# Design review: a minibinder against ThiS

The target is the bacterial sulfur carrier protein ThiS.

Target sequence: MNIILNGKPRSVEDQQTVEQLVTALELTNQRIAIEVNQELVPRSTFSSTTLSEGDEVEIVGAIGGG

Starting binder sequence: DIIVTLPAKMGRGANVIITLALVGGLLFVKVRYRGRIARRALFLTPDEVIEYSKNLENPEFAERVVDRIRRQIERLVDELEQ

A model of the two together, with the target as the first chain:
Amino acid sequence: MNIILNGKPRSVEDQQTVEQLVTALELTNQRIAIEVNQELVPRSTFSSTTLSEGDEVEIVGAIGGG
Amino acid sequence: DIIVTLPAKMGRGANVIITLALVGGLLFVKVRYRGRIARRALFLTPDEVIEYSKNLENPEFAERVVDRIRRQIERLVDELEQ
Repeated sequence: MNIILNGKPRSVEDQQTVEQLVTALELTNQRIAIEVNQELVPRSTFSSTTLSEGDEVEIVGAIGGG
Repeated sequence: DIIVTLPAKMGRGANVIITLALVGGLLFVKVRYRGRIARRALFLTPDEVIEYSKNLENPEFAERVVDRIRRQIERLVDELEQ
């Protein structure tokens, strides 16, 4: 399925969670904030937040260190 | 997580709506202006993390945070005017 990640299309696994997306992007231990469809996703809910076709995902933060 | 949304008086041609959230030692800042959104994350000192964790839900405190970061917010609004 396809999502919009930071304004660009990205193909992801069906039923992929936000946690799995973060892992695939190698951001697991980074200080980041994530919104899905303009709603902030608390880090504690990454593993229970499942992505859907066409979701707008925004990842913001200190990617790649400081 | 601690999150607050408030309007801001920025002297612009439309409403500026600001969302602030404390996320893992970052201040997440979202600006909505003219149907568009810009986002930024700001580092906080350890003392700021403590202060914001206690107070950010208070609208009067949130307004003071907006004043502290006004330059960053103005840059985001400028990006949305382009």

All structures and binding outcomes here are computed predictions, not experimental measurements.

## Round 1: arginine 39 to glutamate

Mutating arginine 39 to glutamate gives far looser predicted binding than the starting design. On the binder's fourth strand, Arg39 forms salt bridges with target Glu35 and Glu58 and lies against Val60. The variant cannot be placed confidently, probably because glutamate brings a negative charge to an already acidic patch.

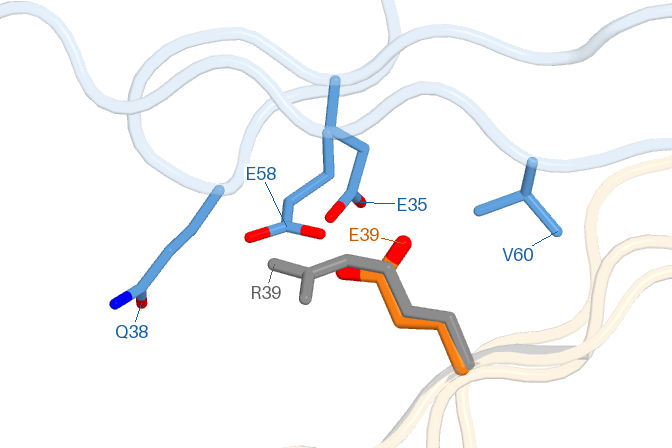
Arginine 39 (gray) to glutamate (orange), overlaid on the earlier pose, with target Glu35, Gln38, Glu58 and Val60 in blue. Each close-up shows one of several predicted models, with close polar atoms joined by dashes; the text goes by what most predictions agree on, which may be fewer bonds.

## Round 2: phenylalanine 28 to leucine

The binder carrying phenylalanine 28 to leucine is predicted to underperform the starting design. Phe28, on its third strand, rests against target Ala33, Glu35, Leu40 and Val60. Leucine yields no reliable pose, suggesting that it covers this largely nonpolar surface less well than the ring.

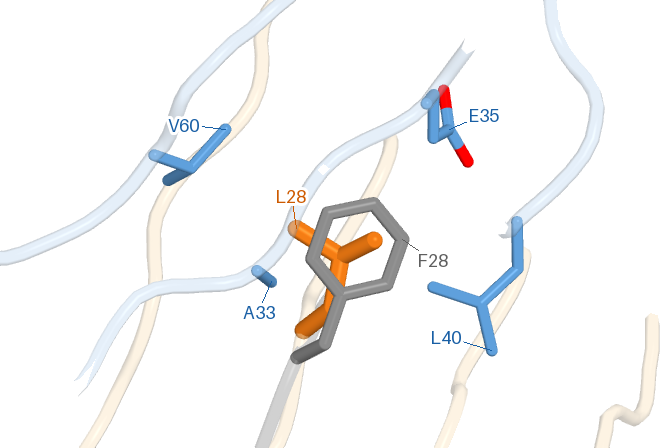
Phenylalanine 28 to leucine, with target Ala33, Glu35, Leu40 and Val60.

## Round 3: arginine 32 to lysine

With arginine 32 to lysine, predicted binding improves. Arg32, on the binder's third strand, hydrogen-bonds to target Gln38, whereas lysine keeps the charge but makes no lasting contact. The contacts do not explain the gain. Lys32 carries forward into the best design so far.

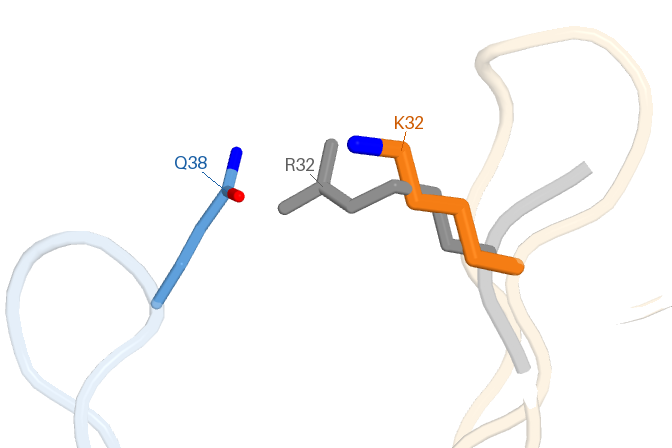
Arginine 32 to lysine, with target Gln38.

## Round 4: lysine 30 to alanine

Against the best design so far, lysine 30 to alanine is judged far worse in modelled binding. The binder's third-strand Lys30 makes a salt bridge with target Glu35 and a hydrogen bond to the backbone of Gln38. Alanine's methyl group can do neither, which may be why no dependable complex emerges.

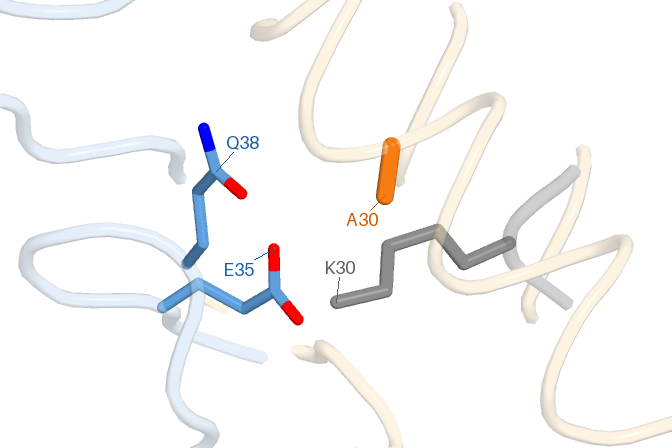
Lysine 30 to alanine, overlaid on the earlier pose, with target Glu35 and Gln38.

## Round 5: phenylalanine 43 to glycine

The phenylalanine 43 to glycine variant is predicted to bind far worse. Phe43 sits in a binder loop against target Ala62. Glycine removes the side chain and frees the backbone, and either effect could account for the variant's uncertain placement.

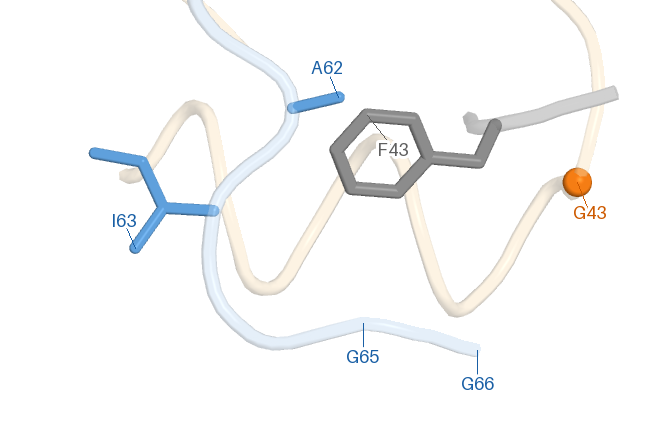
Phenylalanine 43 to glycine, overlaid on the earlier pose, with target Ala62, Ile63, Gly65 and Gly66.

## Round 6: isoleucine 37 to lysine

Isoleucine 37 to lysine is expected to loosen binding greatly. On the binder's fourth strand, lysine keeps isoleucine's contact with target Gln38 and adds a hydrogen bond to it. However, binder Arg39 loses its salt bridge to target Glu58, which plausibly outweighs the new bond.

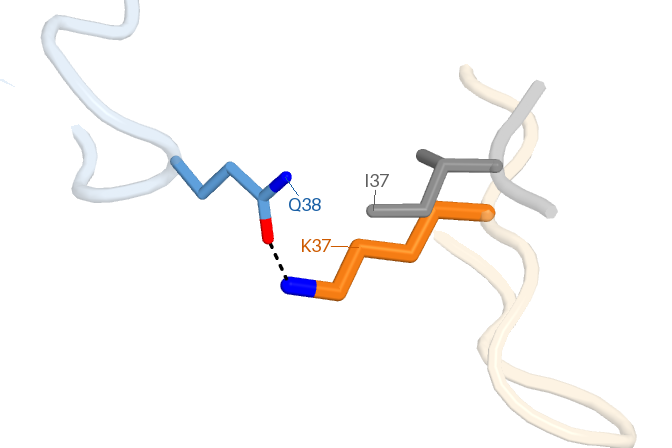
Isoleucine 37 to lysine, with target Gln38.

## Round 7: glycine 25 to tryptophan

Carrying glycine 25 to tryptophan, the binder falls far behind the best design so far in predicted binding. Its loop residue Gly25 only grazes target Arg31, yet tryptophan leaves no trustworthy pose. The loop may need glycine's backbone freedom or lack room for a ring.

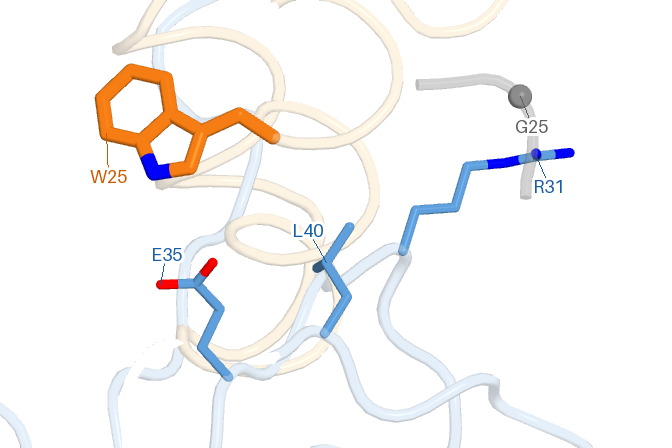
Glycine 25 to tryptophan, overlaid on the earlier pose, with target Arg31, Glu35 and Leu40.

## Round 8: alanine 41 to phenylalanine

With alanine 41 to phenylalanine, predicted binding worsens. The binder's fourth-strand Ala41 touches target Ala62, and the ring also reaches Ala33, Val60 and Gly61. Meanwhile, binder Val23, Leu26 and Phe28 lose contact with target Ala33, Ile32 and Glu35, respectively. The added bulk seems to displace neighboring packing.

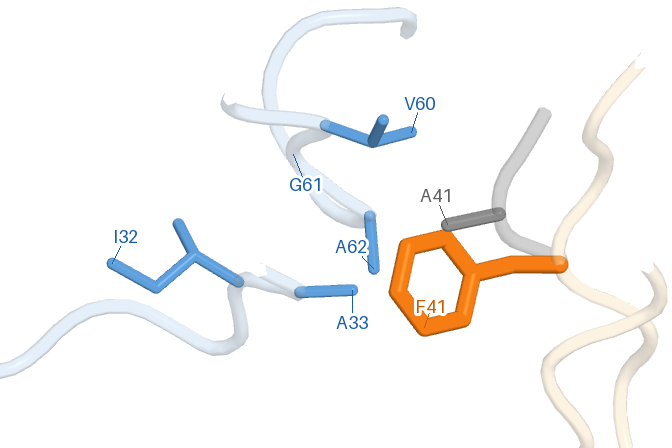
Alanine 41 to phenylalanine, with target Ile32, Ala33, Val60, Gly61 and Ala62.

## Round 9: arginine 39 to histidine

Compared with the best design so far, arginine 39 to histidine rates far worse in computed binding. No convincing pose remains. Histidine is shorter and mostly neutral, so it probably cannot replace the binder's salt bridges to target Glu35 and Glu58.

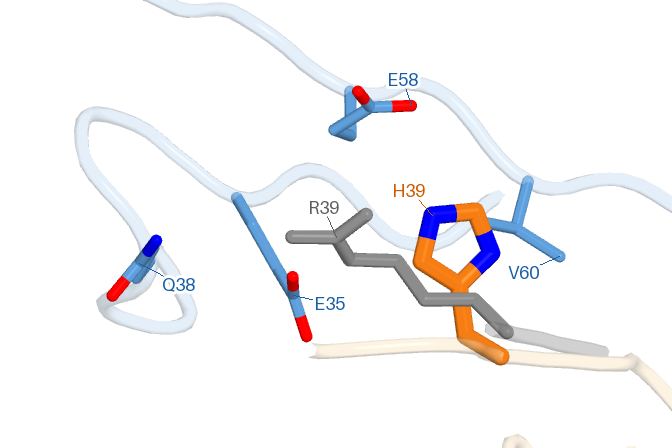
Arginine 39 to histidine, with target Glu35, Gln38, Glu58 and Val60.

## Round 10: phenylalanine 43 to glutamine

The phenylalanine 43 to glutamine variant is predicted to bind about as well as the best design so far. Glutamine preserves the contact with target Ala62, and binder Ala41 gains one with target Gly61. Alongside the glycine result, this suggests that the position needs a side chain, though not necessarily an aromatic one. The binder keeps Phe43.

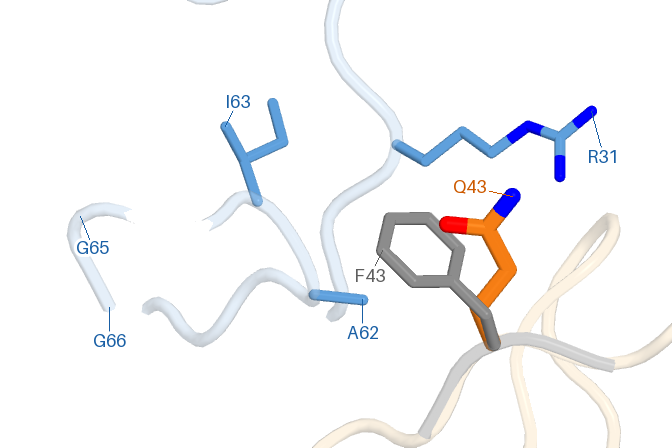
Phenylalanine 43 to glutamine, with target Arg31, Ala62, Ile63, Gly65 and Gly66.

## Round 11: phenylalanine 28 to leucine

Phenylalanine 28 to leucine, now in the Lys32 binder, again loosens predicted binding. Leucine keeps target Ala33 and picks up Val60, but gives up Glu35 and Leu40. Binder Asp1 gains a contact with target Leu40, apparently too little to make up for the ring.

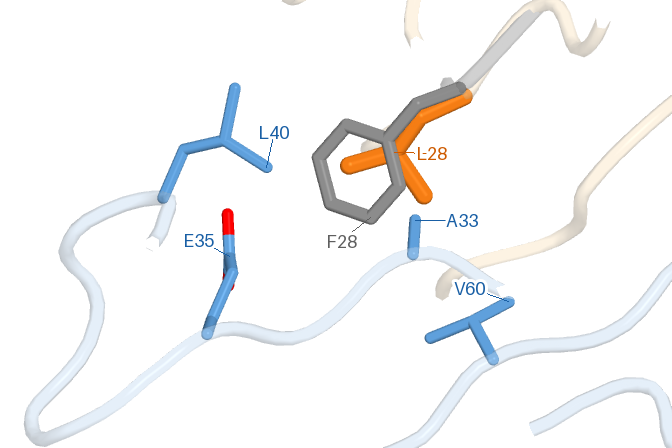
Phenylalanine 28 to leucine, with target Ala33, Glu35, Leu40 and Val60.

## Round 12: arginine 39 to valine

The binder carrying arginine 39 to valine is predicted to underperform by a wide margin. Its position on the target is unresolved. Valine suits a strand, but offers neither the charge nor the length to pair with target Glu35 and Glu58, the likely cause of the loss.

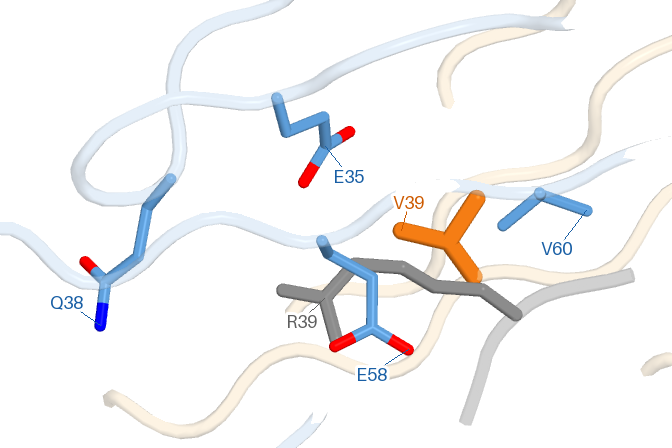
Arginine 39 to valine, with target Glu35, Gln38, Glu58 and Val60.

## Round 13: arginine 39 to lysine

With arginine 39 to lysine, predicted binding is far worse. The positive charge survives, but a reliable pose does not. Arginine's broad guanidinium group can probably span target Glu35 and Glu58 in a way that lysine's single amine cannot.

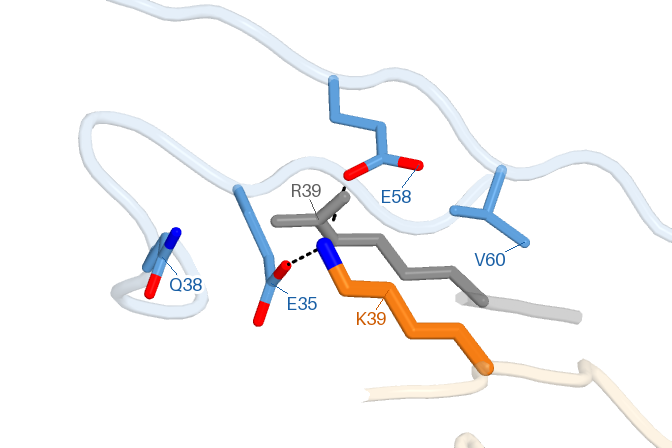
Arginine 39 to lysine, with target Glu35, Gln38, Glu58 and Val60.

## Round 14: glycine 25 to tyrosine

Set against the best design so far, glycine 25 to tyrosine is judged far worse in modelled binding. Like tryptophan, tyrosine leaves the binder's placement in doubt. Since glycine scarcely meets target Arg31, crowding or loop strain seems a likelier cause than lost contact.

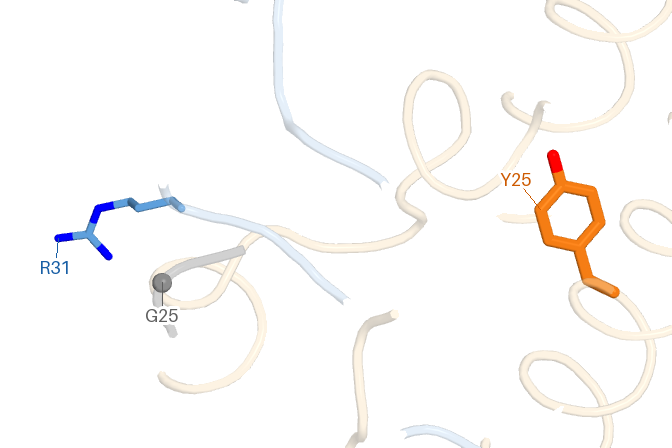
Glycine 25 to tyrosine, overlaid on the earlier pose, with target Arg31.

## Round 15: phenylalanine 28 to isoleucine

The phenylalanine 28 to isoleucine variant is predicted to bind far worse. The ring's packing against target Ala33, Glu35 and Leu40 gives way to an uncertain complex. Isoleucine branches close to the backbone and may mimic a flat ring even less well than leucine.

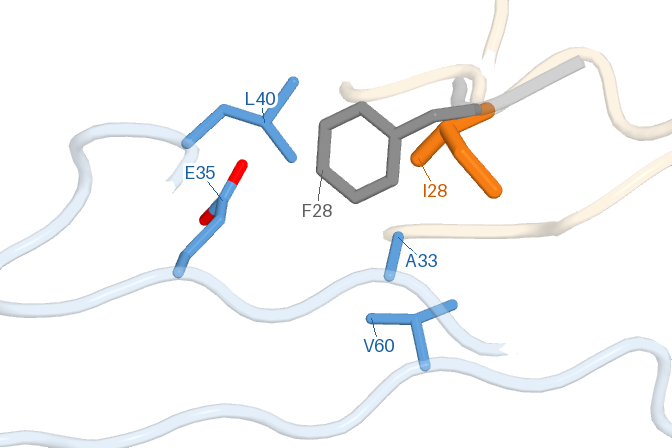
Phenylalanine 28 to isoleucine, with target Ala33, Glu35, Leu40 and Val60.

## Round 16: phenylalanine 28 to tyrosine

Phenylalanine 28 to tyrosine is expected to give a looser binder. Tyrosine retains target Ala33, Glu35 and Leu40, adds Val60 and hydrogen-bonds to Glu35. These contacts leave the decline unexplained, although partly burying a hydroxyl could carry a cost.

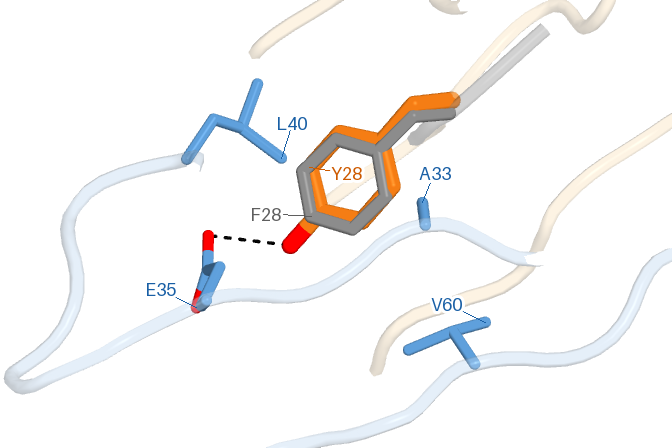
Phenylalanine 28 to tyrosine, with target Ala33, Glu35, Leu40 and Val60.

## Round 17: glycine 24 to aspartate

The binder carrying glycine 24 to aspartate far outperforms the best design so far in predicted binding. Its loop residue Gly24 only brushes target Arg31. Aspartate makes a backbone hydrogen bond to that residue, settles against target Pro42 and Arg43, and hydrogen-bonds to the Arg43 backbone. A carboxylate plausibly suits this arginine-flanked site.

Elsewhere, binder Val23 shifts from target Ala33 to Pro42. Target Ile63 gains packing from binder Leu42 and a main-chain hydrogen bond with binder Phe43, while target Gln38 loses its contacts with binder Lys30 and Ile37. Some of the benefit may therefore come from a reseating of the interface. Asp24 carries forward with Lys32.

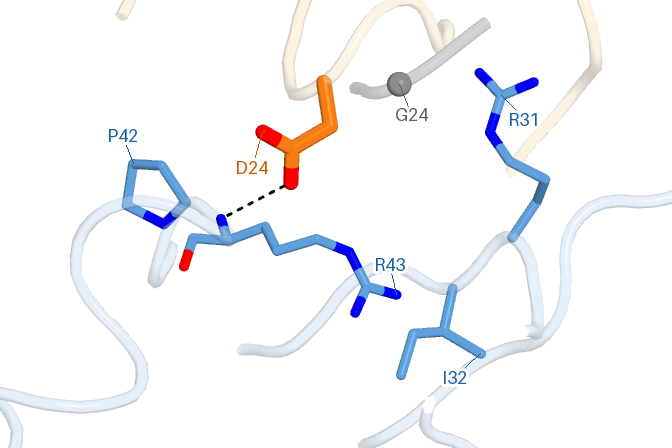
Glycine 24 to aspartate, with target Arg31, Ile32, Pro42 and Arg43.

## Round 18: aspartate 1 to glutamine

With aspartate 1 to glutamine, predicted binding improves. The binder's first residue skims target Leu40 as aspartate, and both Leu40 and Pro42 as glutamine. Such faint contacts explain little, though removing a charge near nonpolar residues may help. Gln1 carries forward.

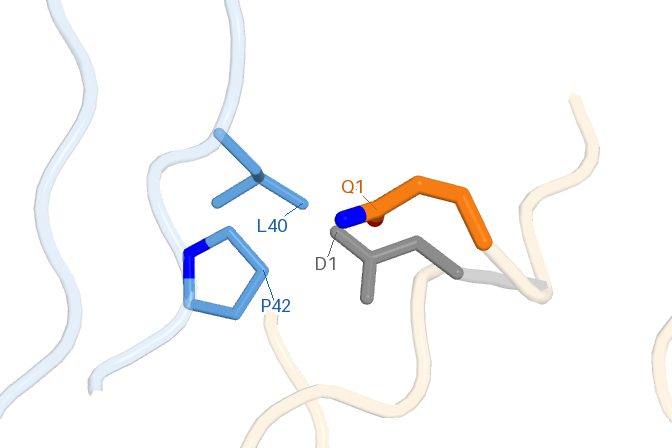
Aspartate 1 to glutamine, with target Leu40 and Pro42.

## Round 19: leucine 26 to tyrosine

Relative to the best design so far, leucine 26 to tyrosine rates far worse in computed binding. The binder's third-strand Leu26 nestles against target Arg31, Ile32 and Ala62, of which tyrosine keeps only Ala62. Binder Asp24 also loses its backbone hydrogen bond to target Arg31, and binder Phe28 leaves target Val60. The ring appears too large for the space.

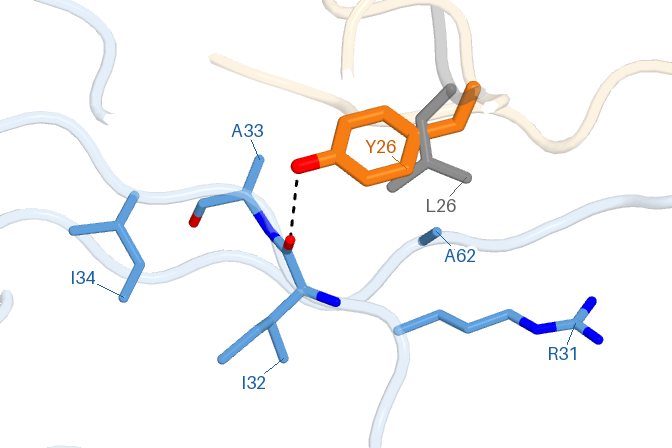
Leucine 26 to tyrosine, with target Arg31, Ile32, Ala33, Ile34 and Ala62.

## The design overall

The best design combines aspartate 1 to glutamine, glycine 24 to aspartate and arginine 32 to lysine. It is predicted to bind far better than the starting design, and its interface is modelled with confidence.

Final binder sequence: QIIVTLPAKMGRGANVIITLALVDGLLFVKVKYRGRIARRALFLTPDEVIEYSKNLENPEFAERVVDRIRRQIERLVDELEQ

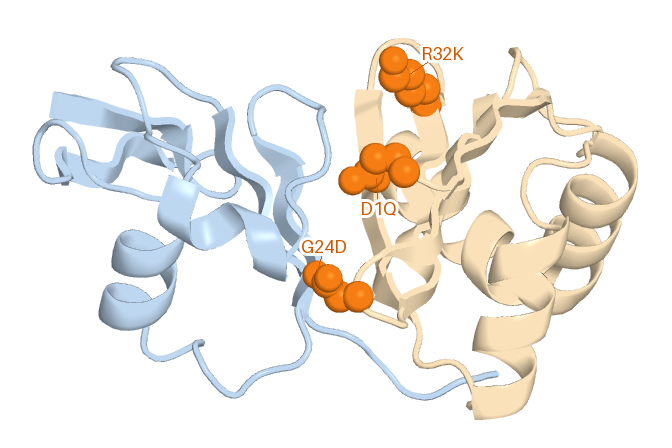
The final complex, with the target pale blue, the binder pale orange and side chains that differ from the start as orange spheres.

## What ThiS wants from a binder

The predictions favor positive charge facing the target's acidic patch. Binder Arg39 bridges target Glu35 and Glu58, with binder Lys30 also engaging Glu35. Every replacement tried at position 39, even lysine, fares far worse. Beside these charges, binder Phe28 covers target Ala33, Leu40 and Val60, and is preferred to leucine, isoleucine and tyrosine.

In and beside the binder loop facing target Arg31, the models favor aspartate at 24, glycine at 25 and leucine at 26. Binder residues 40 to 43 run along the target's C-terminal tail, with Ala41 and Phe43 making main-chain hydrogen bonds to target Ile63. Position 41 does better small, while 43 accepts phenylalanine or glutamine.

On the binder, the predictions argue against aromatic bulk at 25, 26 and 41, glycine at 43, alanine at 30 and lysine at 37. The last of these, like phenylalanine at 41, adds local contact while disturbing interactions elsewhere.